# Nanobody variants against a Cytophagales response regulatory domain

The target is a response regulatory domain-containing protein from Cytophagales.

Target sequence: MPSISCTLLVDDDDTTNYLNQRLLQRMAVTDTVLVAGNGQEALDLLHTHCEQPTSPTCPTLILLDMKMPRMNGFEFLRAYAQRPPLQNPAVVIIMLTTSLNAQDVSRMQDLPIAGFLTKPLTREKMENILHEHFTAPS

Starting nanobody, numbered sequentially along its chain: QLQLVESGGGLVQAGGSLRLSCTASGSTYWMGWFRQGPGKEREFVAVIFNLEGQTYYVDSVKGRFTISRDNAKNTLYLQMNSLKSEDTAVYYCAARARVDGRNGLYWGKGTRVTVSS

Co-folded model of the target and the binder:
């Protein structure tokens, strides 16, 4: 049985979204995958699917590209953070990037980010997310 | 509630070293150090992420400070070498963690570091 009810993939690169979607399908770790090509599309999906935050299609994992045109990952997170009714308090948000600098890290203290991962998303990285964030402490 | 307890602060001569510790009462997503100098706003110093063990530092401490973590003890360390008077500050441990199903940002009470010339 999947550990995750819904995963939202946010990346402006269609090839990346396709490959990540296929990886998640092969691993069978999430019931539903939602895909957004930009920050506004992601907000629209959250508005649609999280009208009731307990909905099985309201994401509990968001994999978010840091660098996107028009609305980057931090701008998306700031807009998302200002909309508490869309937020599952248990949501895990992981930023995906090819590089990270100290200014980017400094911004995360004000944002609901659980972590950063380097691209590409791999089976091993996804297994680590499950272990760290979707396993109850005993 | 997640509790963070810092220790290891003190008075040290410029050029000296200190090691700070922070013990968390439970699991965290990431842990880091921030500091607030006299008359200044709190600023980022260093962070370590659990997923890949990645570490990041503010430029002014690169090469002098080393952040590390003992996962078995839920303890974060900051080894501070070649200390300068500009490093004088209260150092705060910070962590993001899920506690009782909620993702939150937690802060320690801080430990004072004073670097004398």
């Amino acid at each position: 049985m999947p550990s995750i009810s819904c995963t939202l993939l946010v990346d402006d690169d269609d090839t990346t979204n396709y490959l990540n979607q296929r990886l998640l399908q092969r691993m069978a770790v999430t019931d539903t995958v939602l895909v957004a090509g930009n920050g506004q599309e992601a907000l629209d999906l959250l508005h649609t699917h999280c009208e009731q935050p307990t909905s099985p299609t309201c994401p509990t994992l968001i994999l978010l590209d840091m660098k996107m045109p028009r609305m980057n990952g931090f701008e998306f997170l700031r807009a998302y953070a200002q909309r508490p009714p869309l937020q599952n308090p248990a949501v895990v948000i992981i930023m995906l990037t090819t590089s990270l600098n100290a200014q980017d890290v400094s911004r995360m203290q004000d944002l609901p980010i659980a972590g950063f991962l380097t691209k590409p998303l791999t089976r091993e990285k996804m297994e680590n997310i499950l272990h760290e964030h979707f396993t109850a402490p005993s | 509630q997640l509790q963070l307890v810092e220790s290891g602060g003190g008075l040290v001569q410029a050029g000296g070293s200190l090691r700070l510790s922070c013990t968390a009462s439970g699991s965290t997503y990431w842990m880091g150090w921030f500091r607030q100098g006299p008359g200044k706003e709190r600023e980022f110093v260093a962070v370590i992420f659990n997923l890949e063990g990645q570490t990041y530092y503010v430029d002014s401490v690169k090469g002098r400070f080393t952040i590390s973590r003992d996962n078995a003890k839920n303890t974060l360390y900051l080894q501070m070498n070649s200390l300068k008077s500009e490093d004088t500050a209260v150092y705060y441990c910070a962590a993001r963690a899920r506690v009782d199903g909620r993702n939150g940002l937690y802060w320690g009470k801080g430990t004072r570091v004073t670097v004398s010339s």

All structures and effects on binding described here are computed, not measured.

## 1. E52H

The nanobody edit E52H is predicted to impair binding relative to the starting design, which remains the baseline. E52 lies against the target's L117, hydrogen-bonds to the side chain and backbone of T118, and forms a salt bridge with K125. The mutant has no reliable pose, but losing the negative charge beside that lysine is a plausible cost.

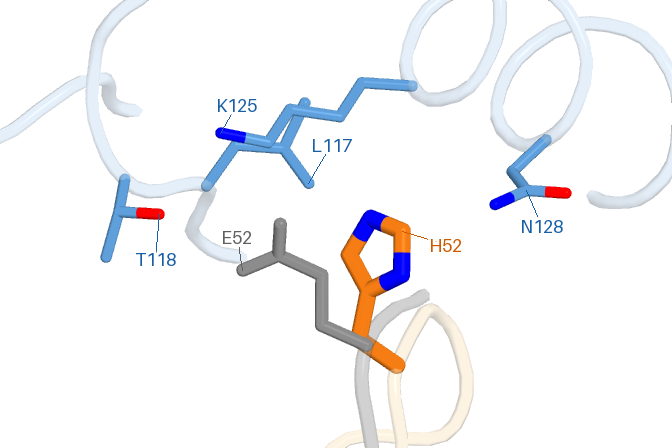
E52H, with the old side chain in gray, the new one in orange, and target residues L117, T118, K125 and N128 in blue. The close-ups each come from a single predicted structure, whose polar contacts are dashed; the text counts only contacts that most of the models share.

## 2. G101A

With G101A, the modelled interaction gets weaker. The glycine only grazes the target loop at P89 and A90, and the alanine mutant cannot be placed with confidence. Such faint contacts explain little, though the binder loop may need glycine's backbone freedom.

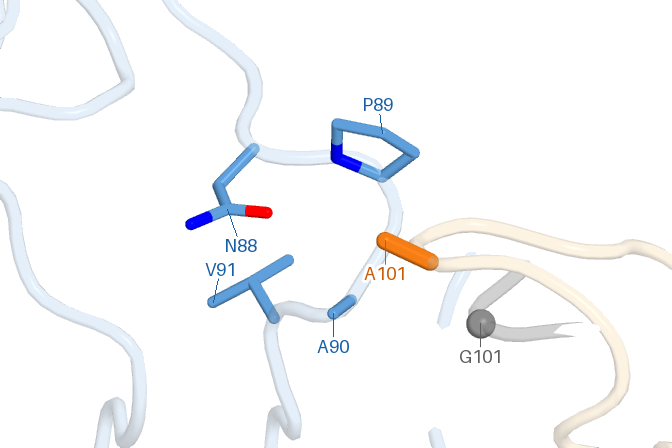
G101A laid onto the baseline pose, beside target residues N88, P89, A90 and V91.

## 3. L51M

Predicted affinity decreases with L51M. The leucine sits between the target's strand residue L117 and helix residues N128, I129 and E132. Methionine is also hydrophobic, but longer and more flexible. Its placement is uncertain, so we can only infer that leucine's compact, branched shape fits better.

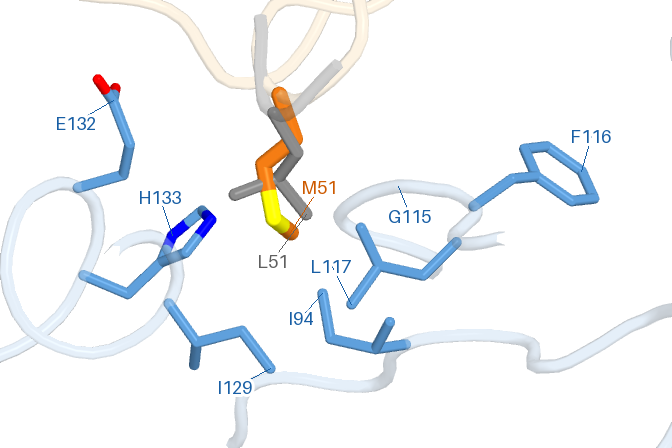
L51M among target residues including I94, L117, I129 and E132.

## 4. Q54S

Q54S leaves predicted binding about the same, and the baseline keeps its glutamine. Q54 just brushes the target's F116, while serine makes no persistent contact, so there seems little to lose by shortening this side chain.

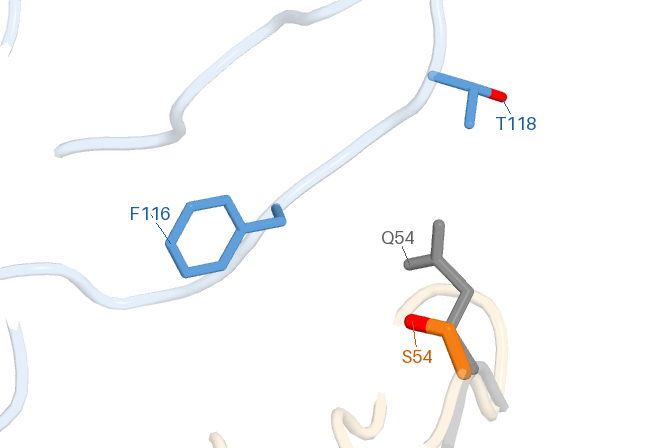
Q54S near target residues F116 and T118.

## 5. V47L

The V47L mutant is less likely to bind, by the model. Valine rests against V105 on a target helix, a match of small hydrophobic groups. Leucine's extra bulk may crowd that contact, although there is no dependable pose in which to check.

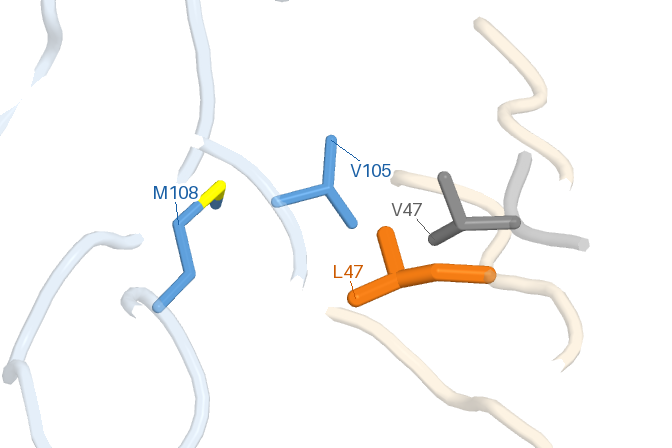
V47L with target residues V105 and M108.

## 6. N50G

N50G weakens the modelled interaction. Asparagine makes only glancing contact with the target's E132, and the mutant's docking is uncertain, so the contacts offer no clear explanation. Glycine might loosen the binder loop that presents L51 and E52.

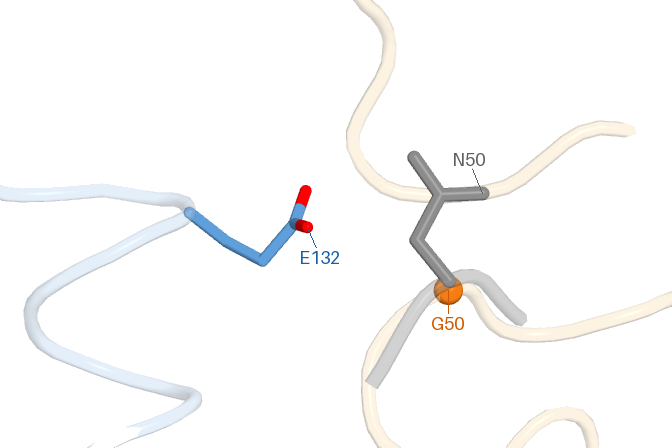
N50G beside target residue E132.

## 7. R98I

Predicted affinity is essentially unchanged by R98I, and the edit is not kept. Arginine skims the target's A90 and H133, whereas isoleucine settles against A90. The binder's R96 also gains a hydrogen bond to the backbone of target Q109, yet these additions bring no net benefit.

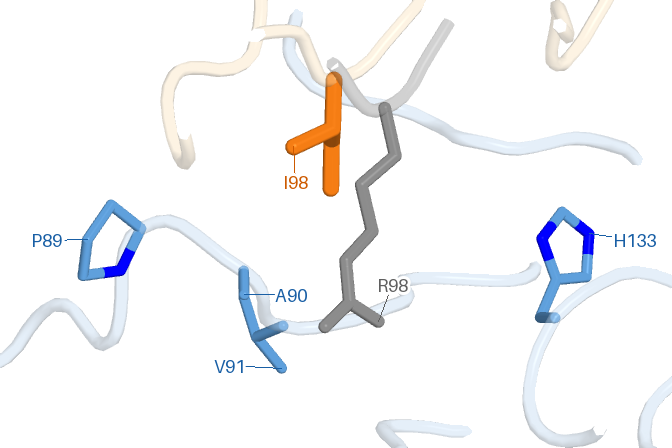
R98I with target residues P89, A90, V91 and H133.

## 8. W30K

W30K is predicted to impair binding. The tryptophan covers the target's M108 and hydrogen-bonds to the backbone of I113. No convincing pose emerges for lysine, which can donate a hydrogen bond but probably cannot replace a broad, rigid ring against this nonpolar surface.

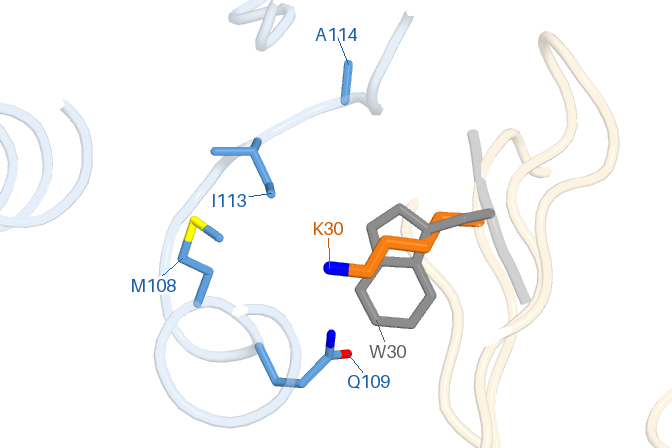
W30K facing target residues M108, Q109, I113 and A114.

## 9. F49Y

The modelled interaction gets weaker with F49Y. Phenylalanine nestles against the target's M108, G115 and F116, where helix meets strand. The mutant's position is unresolved, but the added hydroxyl may lack either room or a hydrogen-bonding partner.

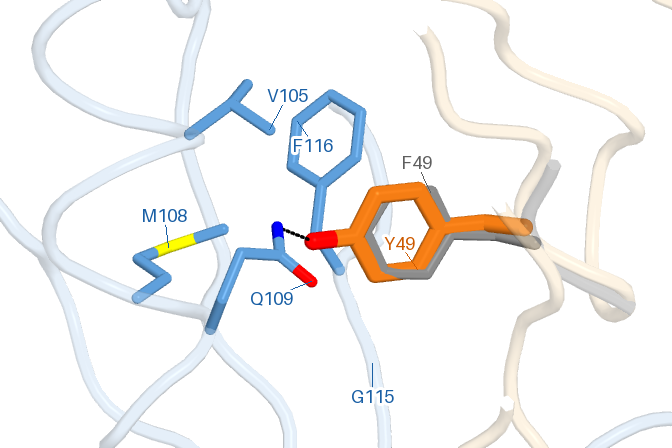
F49Y among target residues including M108, G115 and F116.

## 10. R98M

R98M is predicted to improve binding and becomes the baseline. Methionine packs against the target's A90, where arginine had only marginal contact with A90 and H133. Isoleucine also removed the charge and reached A90 without benefit, so the advantage may lie in how methionine's flexible, unbranched chain fits.

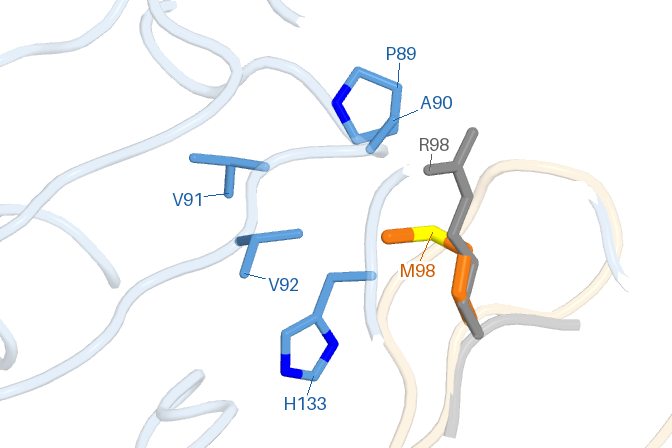
R98M with target residues P89, A90, V91, V92 and H133.

## 11. N103H

On the R98M baseline, N103H sharply decreases predicted affinity. N103 makes a backbone-to-backbone hydrogen bond with the target's P89, and the mutant has no trustworthy pose. Histidine could in principle keep that bond, so its larger ring may instead disturb how the binder and target loops meet.

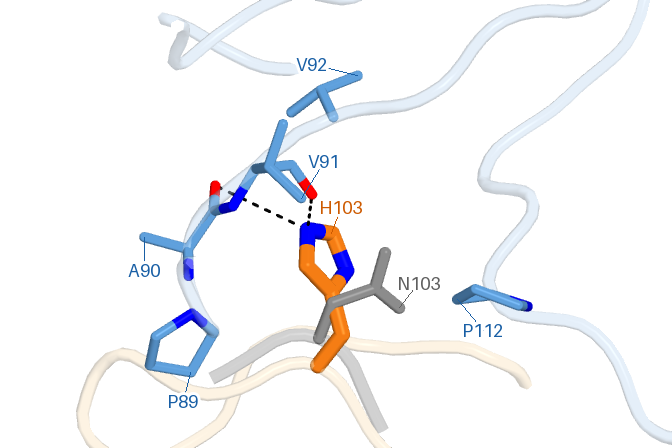
N103H beside target residues P89, A90, V91, V92 and P112.

## 12. L51N

The L51N mutant is far less likely to bind, by the model. In this baseline, leucine contacts the target's I94 as well as L117, N128, I129 and E132. Asparagine cannot be positioned reliably, but it would bring a polar amide into a largely greasy pocket. Together with L51M, this suggests that both shape and hydrophobicity matter.

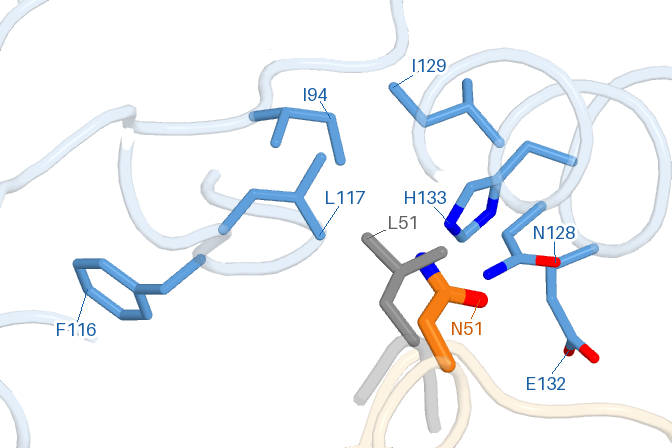
L51N laid onto the baseline pose, among target residues including I94, L117, N128, I129 and E132.

## 13. Y29F

Predicted affinity increases greatly with Y29F, which joins R98M in the baseline. Tyrosine lies against the target's A114 and H133; phenylalanine keeps those contacts and also reaches V92. Removing the hydroxyl probably lets the ring sit against this nonpolar strand residue without burying a polar group.

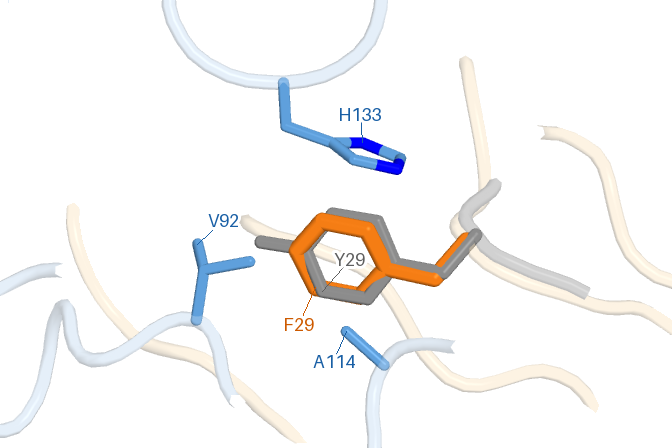
Y29F with target residues V92, A114 and H133.

## 14. Y56I

With Y56I, the modelled interaction gets stronger, and the edit is carried forward. Isoleucine retains tyrosine's contacts with the target's L100 and V105 and adds N101 and F116. Elsewhere, binder V58 now meets target A102, and binder N103 packs against target P112 and hydrogen-bonds to its backbone. These scattered gains suggest that the smaller side chain lets the whole nanobody seat more closely.

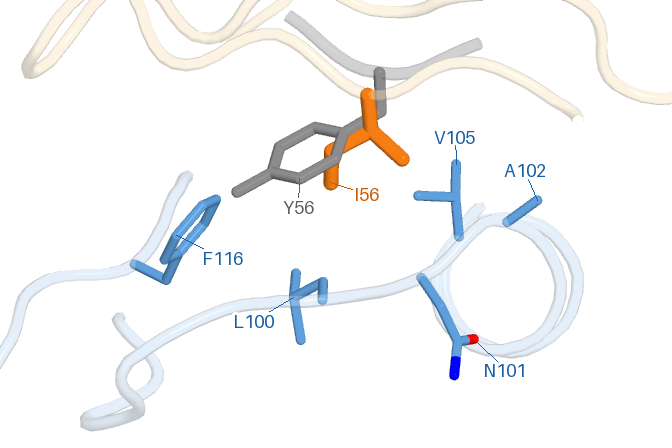
Y56I among target residues L100, N101, A102, V105 and F116.

## 15. N50E

N50E makes no appreciable difference to predicted binding, so the baseline stands. By now N50 hydrogen-bonds to the target's E132, and glutamate instead puts a like charge near it. The contacts do not explain why this is tolerated, but that hydrogen bond appears dispensable.

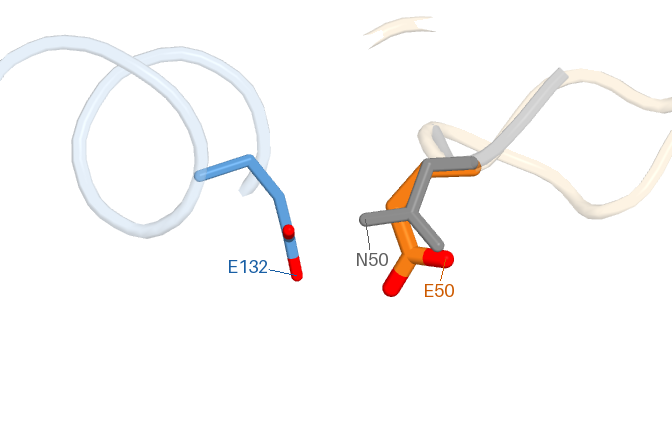
N50E next to target residue E132.

## 16. R96K

R96K is predicted to impair binding severely. Both side chains hydrogen-bond to the target backbone at Q109 and L111, but lysine loses arginine's packing against L111 and P112. Binder I56 also parts from target F116, and binder N103 loses its bond to target P112, although binder L105 gains contact with target Q109. Arginine's flat guanidinium group seems to supply a fit that charge alone cannot.

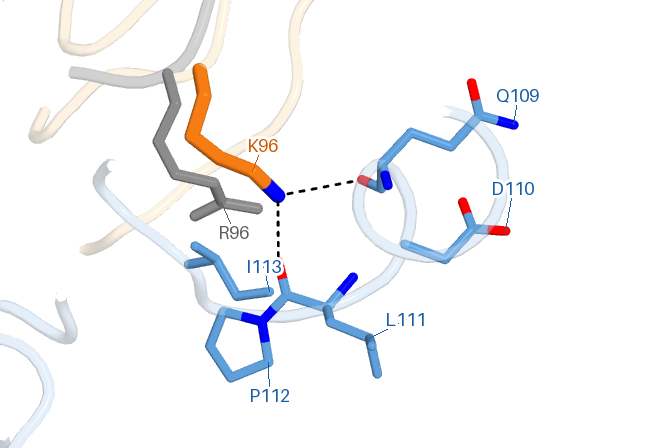
R96K along target residues Q109, D110, L111, P112 and I113.

## 17. F29T

The modelled interaction becomes much weaker with F29T. Threonine still touches the target's A114 and H133 and adds a hydrogen bond to the A114 backbone, but it no longer reaches V92. Binder F49 gains contact with target L100, while binder I56 loses target F116 and binder N103 loses its bonds to the target backbone at V91 and P112. A new polar contact apparently cannot make up for the missing ring.

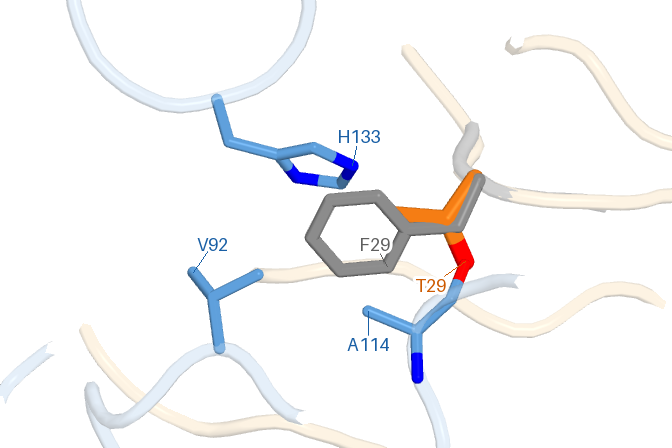
F29T with target residues V92, A114 and H133.

## What this target wants from a binder

The best design carries Y29F, Y56I and R98M, and its predicted binding is far stronger than that of the start.

Final sequence: QLQLVESGGGLVQAGGSLRLSCTASGSTFWMGWFRQGPGKEREFVAVIFNLEGQTIYVDSVKGRFTISRDNAKNTLYLQMNSLKSEDTAVYYCAARAMVDGRNGLYWGKGTRVTVSS

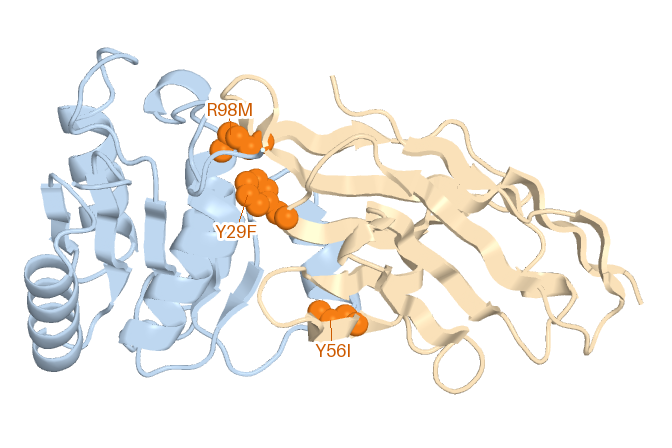
The final complex, with the target in pale blue, the binder in pale orange, and the side chains changed by Y29F, Y56I and R98M as orange spheres.

The predictions favor closely fitted hydrophobic side chains across the target's strands and flanking helices. Binder positions 29 and 49 prefer phenylalanine, the first against target V92, A114 and H133, the second against M108, G115 and F116. The target pocket around I94, L117 and I129 is best filled by leucine at 51. Binder V47 and I56 suit the surface around target V105, and binder M98 suits target A90.

Around this core, the model favors hydrogen bonds to the target's exposed backbone, supplied by the binder's W30, R96 and N103. It also favors keeping binder G101 and E52, although the final pose shows E52 only packing against target L117. Binder positions 50 and 54 look more forgiving, accepting glutamate and serine respectively.

The changes to avoid, by these predictions, are hydroxyls on the rings at binder positions 29 and 49, polar replacements at 29, 30 and 51, extra bulk at 47, 101 and 103, and glycine at 50. Even conservative swaps such as L51M and R96K lower predicted affinity, so a side chain's shape needs as much attention as its chemical class.